Mutating a nanobody against a DUF4890 domain-containing protein

A tryptophan, the only one in the target's sequence, marked a largely helical site rich in lysine and arginine. The target was a DUF4890 domain-containing protein from Sphingobacteriaceae, and the binder was a 122-residue nanobody. All structures and binding outcomes were computational estimates, and none was measured.

Target sequence: MKKYILSIALLLAVATGTFAQQVASAEERAKWLTENSTKGITLTPEQKSKIYAIGLERANAVDALRVEAGEGKKPDAVKMKAIIQKFDAGVSSILSDEQKATLKAKAEEAKAKKAAAGK

Starting nanobody: QVQLVESGGGLVQAGASLRLSCAASGSTFDYAYQEFGWYRQAPGKQRELVAAIETPFDFTNYADSVKGRFTISRDRAKNMVYLQMNSLKPEDTAVYYCNFSSISLNKEEDSWGQGTQVTVSS

Structure prediction before any mutation:
């Protein structure tokens, strides 16, 4: 069973991995999302672990949706939106109100800096 | 609101190459789920996807008719998106549009450029 499951997963990865790009693993993507979706605030170890878990769920769901769509095809937009919004809601539920306010303030500051720079 | 300006279109002979550029301006978040796309519309046809790049992990998608010939890429520092078009065919003749879309819990954005003409003569 383990050999058979690994063989099927390898075949699917080879089929989806024929595009020229090398995309980070689901685990690497989840780690990146955890670090970057909350950039500028300090997470507790528990918050970090929870955000990583939902980031991994997002990454795996996106991978599955891309396999369903096939190479060269854009994934179903409605299903993709649901995956992204579920992740965003999960982060919002894990963070404190103060943390969320800090992220919002930092985002508005960054937007204002870009506008002032004329870009 | 993200604003988009395309450039690089023109008249070329079949077999030639062109590179389209899309300058994006306005607020974009590198960690958010966003998509930059190139779409095209030939006279009398519906607008169709040509290529897309999804951020932050740069997954790419291509129409079957352009796979192996066209490459989408992004320069994050310059906030630019490119479409390298090789081995151009008369069937590639169209107005090419840059698109930006973004999805978050409380906000969606969908912005379009004005388009750039690509004409491929036989």
């Amino acid at each position: 069973m383990k050999k058979y499951i690994l063989s099927i997963a390898l075949l699917l990865a080879v089929a989806t991995g024929t595009f020229a790009q090398q995309v980070a693993s689901a685990e690497e993507r989840a780690k990146w999302l955890t670090e970057n979706s909350t950039k500028g605030i300090t997470l507790t170890p528990e918050q970090k672990s929870k955000i990583y878990a939902i980031g991994l769920e997002r990454a795996n769901a996106v991978d599955a949706l891309r396999v369903e769509a096939g190479e060269g095809k854009k994934p179903d937009a409605v299903k993709m939106k649901a995956i992204i919004q579920k992740f965003d809601a999960g982060v919002s539920s894990i963070l404190s109100d103060e943390q969320k306010a800090t992220l919002k303030a930092k985002a508005e500051e960054a937007k204002a800096k870009k506008a002032a720079a004329g870009k | 609101q993200v604003q988009l300006v395309e450039s690089g279109g023109g008249l070329v002979q079949a077999g030639a190459s062109l590179r389209l550029s899309c300058a994006a301006s306005g607020s974009t978040f590198d960690y958010a789920y966003q998509e930059f796309g190139w779409y095209r519309q030939a006279p009398g046809k519906q607008r169709e996807l040509v290529a897309a790049i999804e951020t932050p992990f740069d997954f790419t998608n291509y129409a079957d008719s352009v796979k192996g010939r066209f490459t989408i890429s992004r320069d994050r520092a310059k906030n630019m998106v490119y479409l390298q078009m090789n081995s151009l065919k008369p069937e590639d003749t169209a107005v090419y549009y840059c698109n930006f879309s973004s999805i978050s819990l409380n906000k969606e954005e969908d912005s379009w450029g004005q388009g750039t003409q690509v004409t491929v003569s036989s």

Residues were numbered sequentially along each chain, without an antibody numbering scheme. All mutations were in the nanobody, and each mutant was made from and compared with the baseline, the best design up to that point.

1. With G26Q, F59L and T60I, predicted binding dropped steeply. In CDR2, F59 had rested against target V23, R29 and R66, and the backbone of T60 had hydrogen-bonded to target Q21. G26 in CDR1 only grazed the target. The mutant could not be placed reliably, so the cause remained unresolved.

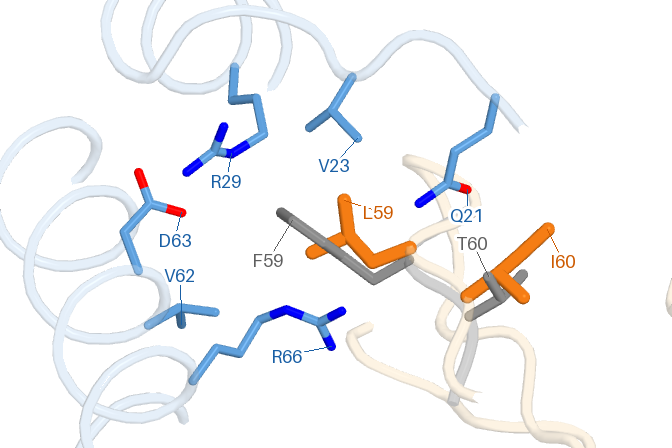
F59L and T60I near target Q21, V23, R29 and R66, with old side chains in gray, new ones in orange and target residues in blue. In every panel, a dashed line is a polar contact in that particular model; the text goes by what most predictions agree on, which may be fewer bonds.

2. For G26Q with F57N, the model expected binding to fall sharply. F57 in CDR2 had lain against target R29, W32 and L33, and no dependable complex emerged without it. A small amide would plausibly cover this patch poorly, although G26Q was again present.

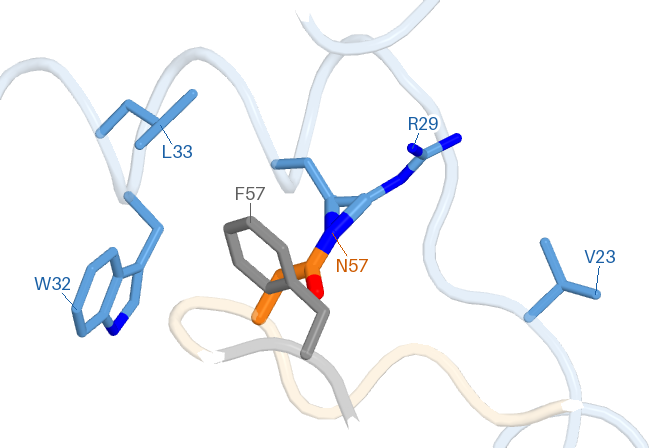
F57N beside target R29, W32 and L33.

3. Our calculations indicated that F57I with I103L strongly disfavored complex formation. I103 in CDR3 had contacted target K81, I84 and Q85. Both replacements were hydrophobic, yet the binding mode became uncertain, suggesting that shape mattered at one or both positions.

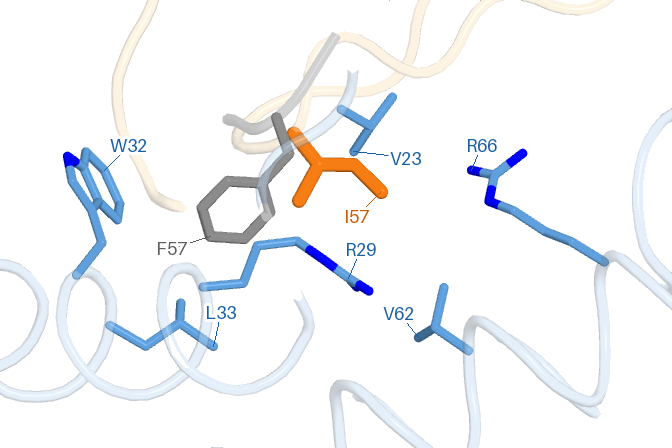
F57I, overlaid on the earlier design's pose, near target R29, W32 and L33.

4. Per the model, T28I with L105A probably lowered affinity. L105 in CDR3 had packed against target D88 and A89 and made a backbone hydrogen bond to D88, whereas alanine only brushed D88. In CDR1, position 28 lost its faint contact with target K114, and Y31 left target W32. The reduced packing may have accounted for the decline.

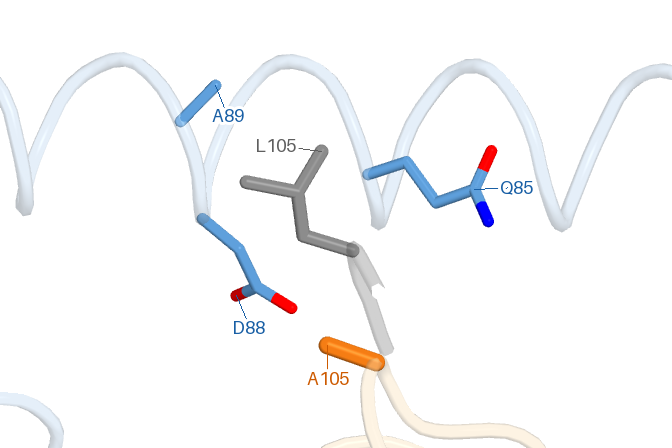
L105A beside target Q85, D88 and A89.

5. Predicted affinity after Y33W and E54I stood far below that of the baseline. Y33 in CDR1 had covered target M80 and I84, while E54 in CDR2 had formed a salt bridge with target R66. No trustworthy placement was found, perhaps because the larger ring crowded the site or the arginine lost its countercharge.

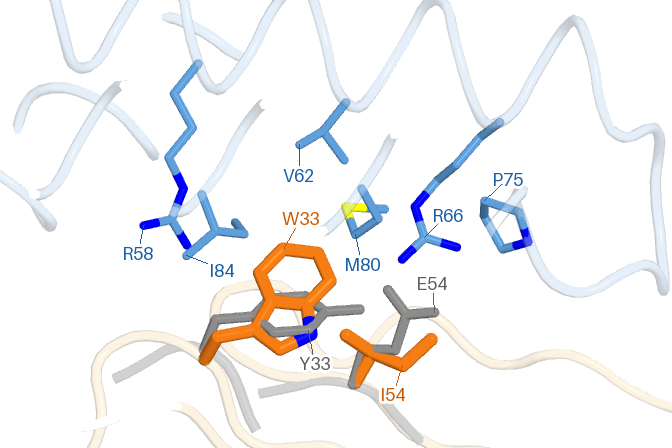
Y33W and E54I, overlaid on the earlier design's pose, near target R66, M80 and I84.

6. The combination of D30E, Y31N and L105A was predicted to be highly beneficial, and became the baseline. The nanobody shifted on the target. Y31 had lain against target W32, N36 and S37, whereas N31 hydrogen-bonded to N36. Position 105 traded target D88 and A89 for packing and a backbone hydrogen bond at Q85, and position 30 moved its light contact from target W32 to K114. Y33 exchanged target I84 for V62, framework L49 gained target G72 and K73, F57 left target L33, and T60 released target Q21. Since L105A also appeared in the poorer mutant 4, its value probably depended on the accompanying mutations.

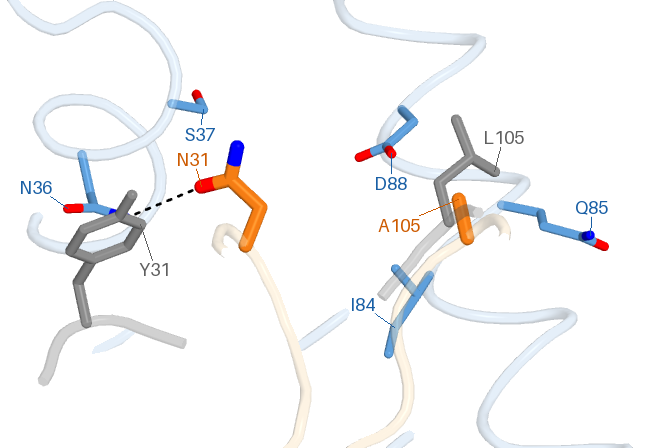
Y31N and L105A near target N36, S37 and Q85, with the old binder overlaid on the new pose.

7. With S101E, N106K and D110E in CDR3, modelled binding held steady, and the baseline was retained. Both glutamates formed new salt bridges with target K74, which also gained a hydrogen bond from N99, while position 106 still only skimmed target K81. These gains may have been offset as E108 lost its salt bridge to target K81 and Y33 left target V62.

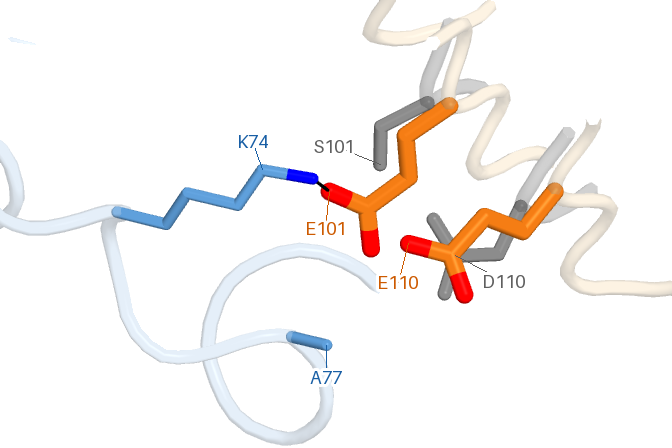
S101E and D110E beside target K74 and A77.

8. For N106K with E108I, the model expected binding to rise, and both mutations were carried forward. K106 made a backbone hydrogen bond to target K81, which N106 had hardly reached. I108 replaced the glutamate's salt bridge to K81 with packing against target A77 and K81. A lysine's long hydrocarbon stem can suit a nonpolar partner, which might explain the gain, though neither mutation was tested alone.

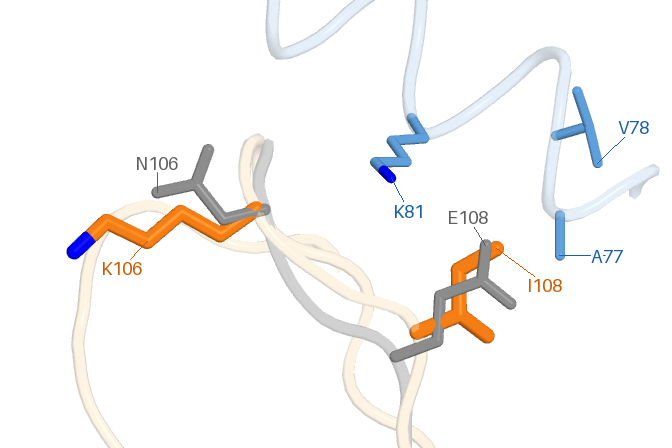
E108I and N106K near target A77, V78 and K81.

9. Our calculations indicated that S101E with D110E was neutral toward complex formation, leaving the baseline unchanged. D110, by now paired with target K74, lost that salt bridge as a glutamate, and E101 made only glancing contact with target K74 and A77. New contacts from Y39 and N99 to target K74, and from I103 to target I84, may have compensated.

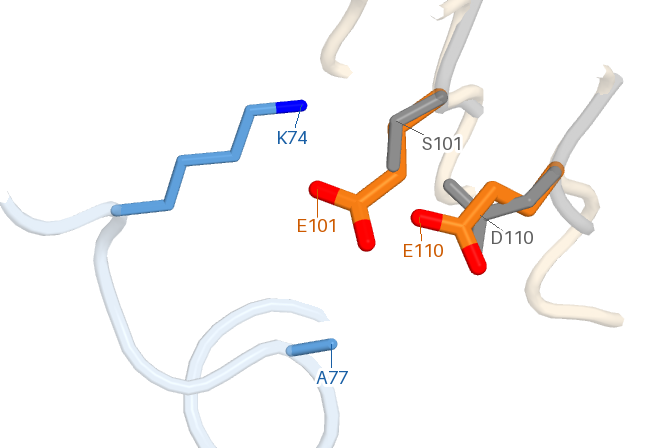
S101E and D110E near target K74 and A77.

10. Per the model, N31H with A105W probably lowered affinity substantially. In this baseline N31 hydrogen-bonded to target R58 and D88, whereas histidine merely rested against target S37. W105 kept the interactions with target Q85 and added packing on D88, and I103 reached target I84. The lost hydrogen bonds offered a plausible explanation, although the tryptophan's bulk could also have contributed.

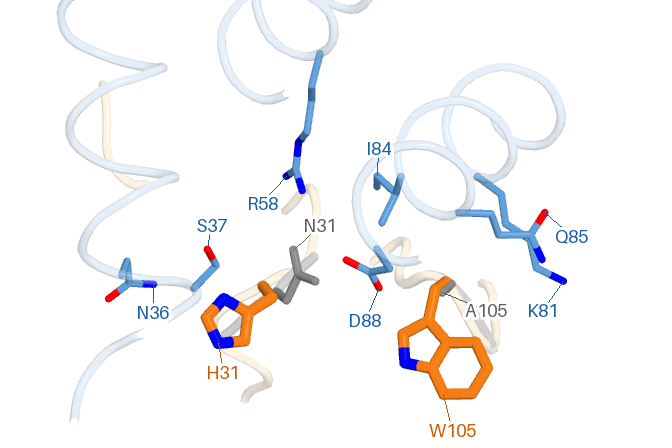
N31H and A105W near target S37, R58, Q85 and D88.

11. Predicted affinity after T28I, F59I and D110E stood level with that of the baseline, which was kept. I59 preserved the phenylalanine's packing against target V23, R29 and R66, E110 maintained the salt bridge with target K74, and position 28 remained peripheral. Position 59 therefore appeared not to require an aromatic ring.

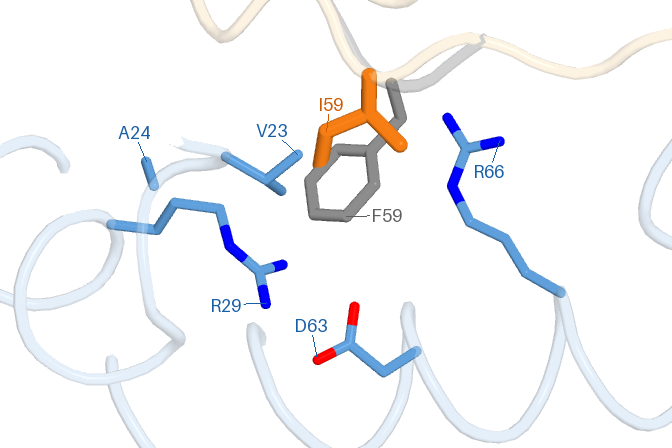
F59I beside target V23, R29 and R66.

12. Y33F with N61Y was predicted to be detrimental. F33 retained the tyrosine's contacts with target V62 and M80. N61 in CDR2 had touched target E71 and hydrogen-bonded to the backbone of G72 and K73, but Y61 instead engaged target R66 and P75, while L49 lost target K73. A looser hold on this target loop seemed the likelier cause, though the missing hydroxyl at position 33 could not be excluded.

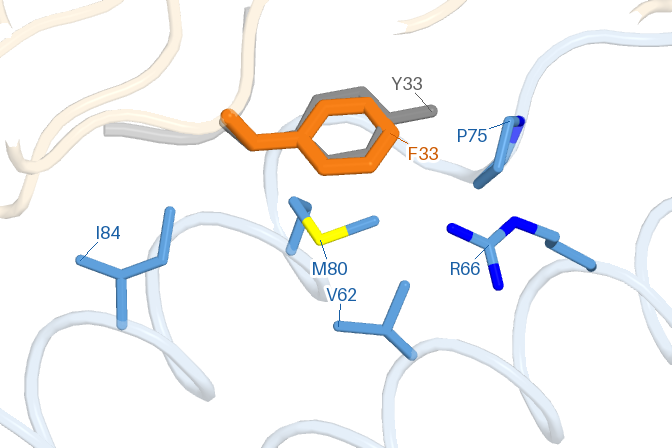
Y33F near target V62, M80 and I84.

13. With A32G, S101D and I108D, predicted binding dropped markedly. D101 and D108 formed salt bridges with target K74 and K81, respectively, and the backbone of G32 in CDR1 bonded to target R58, which alanine had only grazed. However, the packing of I108 disappeared, as did the links from Y33, A105 and D110 to target V62, Q85 and K74, respectively. The new charge pairs apparently could not repay these losses.

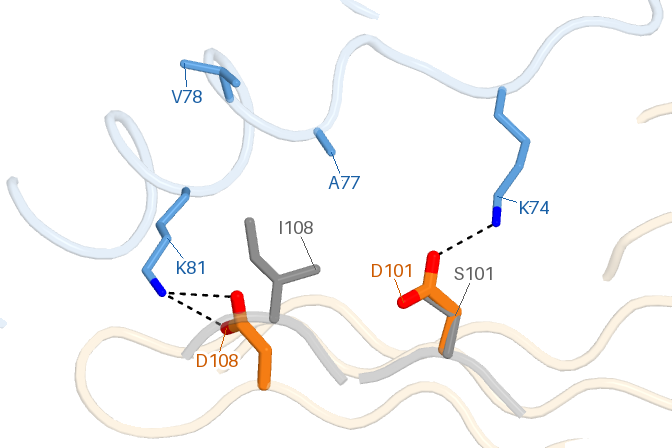
I108D and S101D near target K74, A77 and K81.

14. For I103D, A105S and I108L, the model expected a severe fall in binding. The original CDR3 residues had lined a target helix, with I103 on A77, M80 and K81, I108 on A77 and K81, and A105 on Q85. The mutant's placement was unreliable. Burying an aspartate beside methionine would be costly, making I103D a plausible but unproven cause.

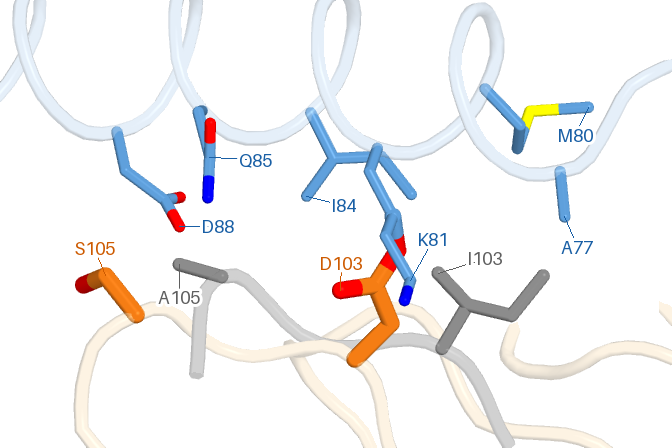
I103D and A105S near target A77, M80, K81 and Q85.

15. Our calculations indicated that D58G with F59I was neutral, and neither was adopted. In CDR2, position 58 lost only a marginal contact with target V23, and I59 again preserved the packing of F59. Target R66 lost its salt bridge with E54 but gained a hydrogen bond from Y33, possibly an even exchange.

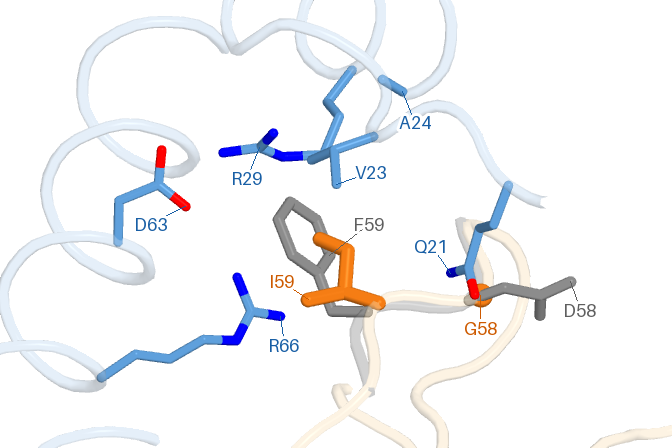
F59I and D58G near target V23, R29 and R66.

16. Per the model, T55V with E109Y probably did not alter affinity, so the baseline stood. Neither position, in CDR2 and CDR3 respectively, engaged the target consistently before or after mutation. Elsewhere, N31 gained target S37 and F57 lost target A24.

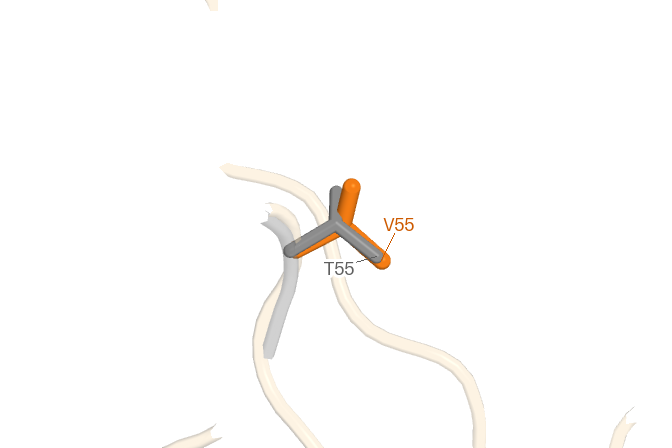
T55V, with no target residue close enough to be drawn.

17. Predicted affinity after S27G and D58Y stood level with that of the baseline, and both were set aside. G27 in CDR1 made a backbone hydrogen bond to target K114, where serine had no lasting contact, while F57 lost target A24. Like the aspartate, Y58 scarcely reached target V23, suggesting a position at the rim of the interface.

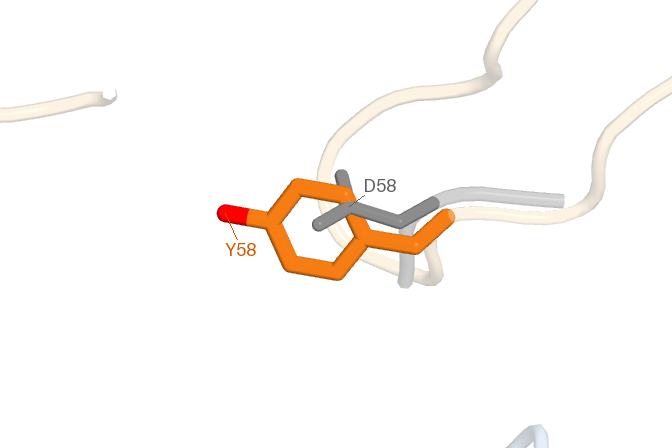
D58Y, with no target residue near enough to be shown.

18. G26D, N61R and I103G together were predicted to be highly detrimental. G26 had only brushed target K119, but N61 had held the target loop at E71 to K73, and I103 had covered target A77, M80 and K81. No credible complex was obtained. Arginine may have been repelled by the loop's lysines, and glycine would have left the helix uncovered, but these effects could not be separated.

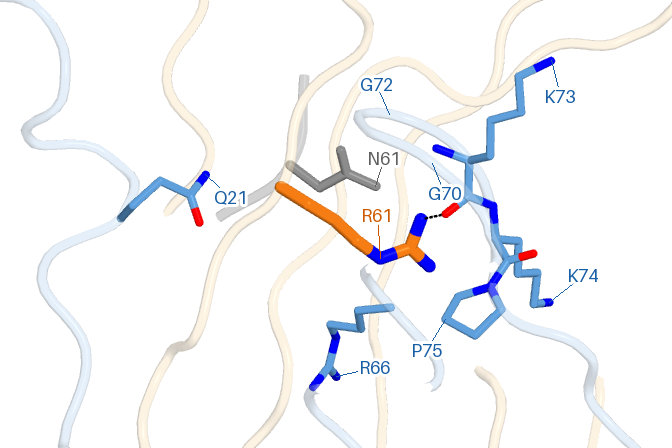
N61R near target R66, G72, K73 and K74.

The best design was mutant 8, carrying D30E, Y31N, L105A, N106K and E108I. Its interface was modelled with confidence, and its predicted binding was far better than that of the starting nanobody.

Final sequence: QVQLVESGGGLVQAGASLRLSCAASGSTFENAYQEFGWYRQAPGKQRELVAAIETPFDFTNYADSVKGRFTISRDRAKNMVYLQMNSLKPEDTAVYYCNFSSISAKKIEDSWGQGTQVTVSS

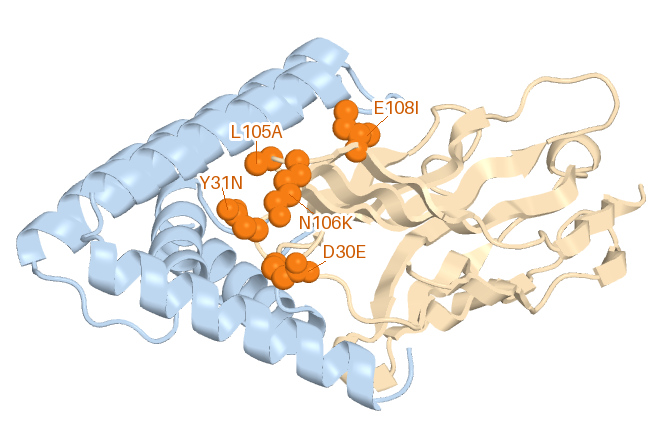
The final complex, with the target in pale blue, the nanobody in pale orange and side chains differing from the start as orange spheres.

Because mutations always came in groups, the preferences of individual positions remained inferences. The predictions favored nonpolar cover for the target helix at A77, M80 and K81, supplied by I103 and I108, with small A105 against target Q85 and Y33 over target V62 and M80. At the patch around target R29 and W32, they favored aromatic F57, supported by P56 and by either phenylalanine or isoleucine at position 59.

Among polar contacts, the predictions favored compact amides, with N31 reaching target R58 and D88, and N61 holding the backbone of target G72 and K73. E54 and D110 supplied countercharges to target R66 and K74, and framework K67 paired with target E71, but further acidic residues brought no predicted gain despite the basic surface. The designs to avoid were those that enlarged N31 or N61, replaced F57 or I103, or traded the packing at position 108 for charge.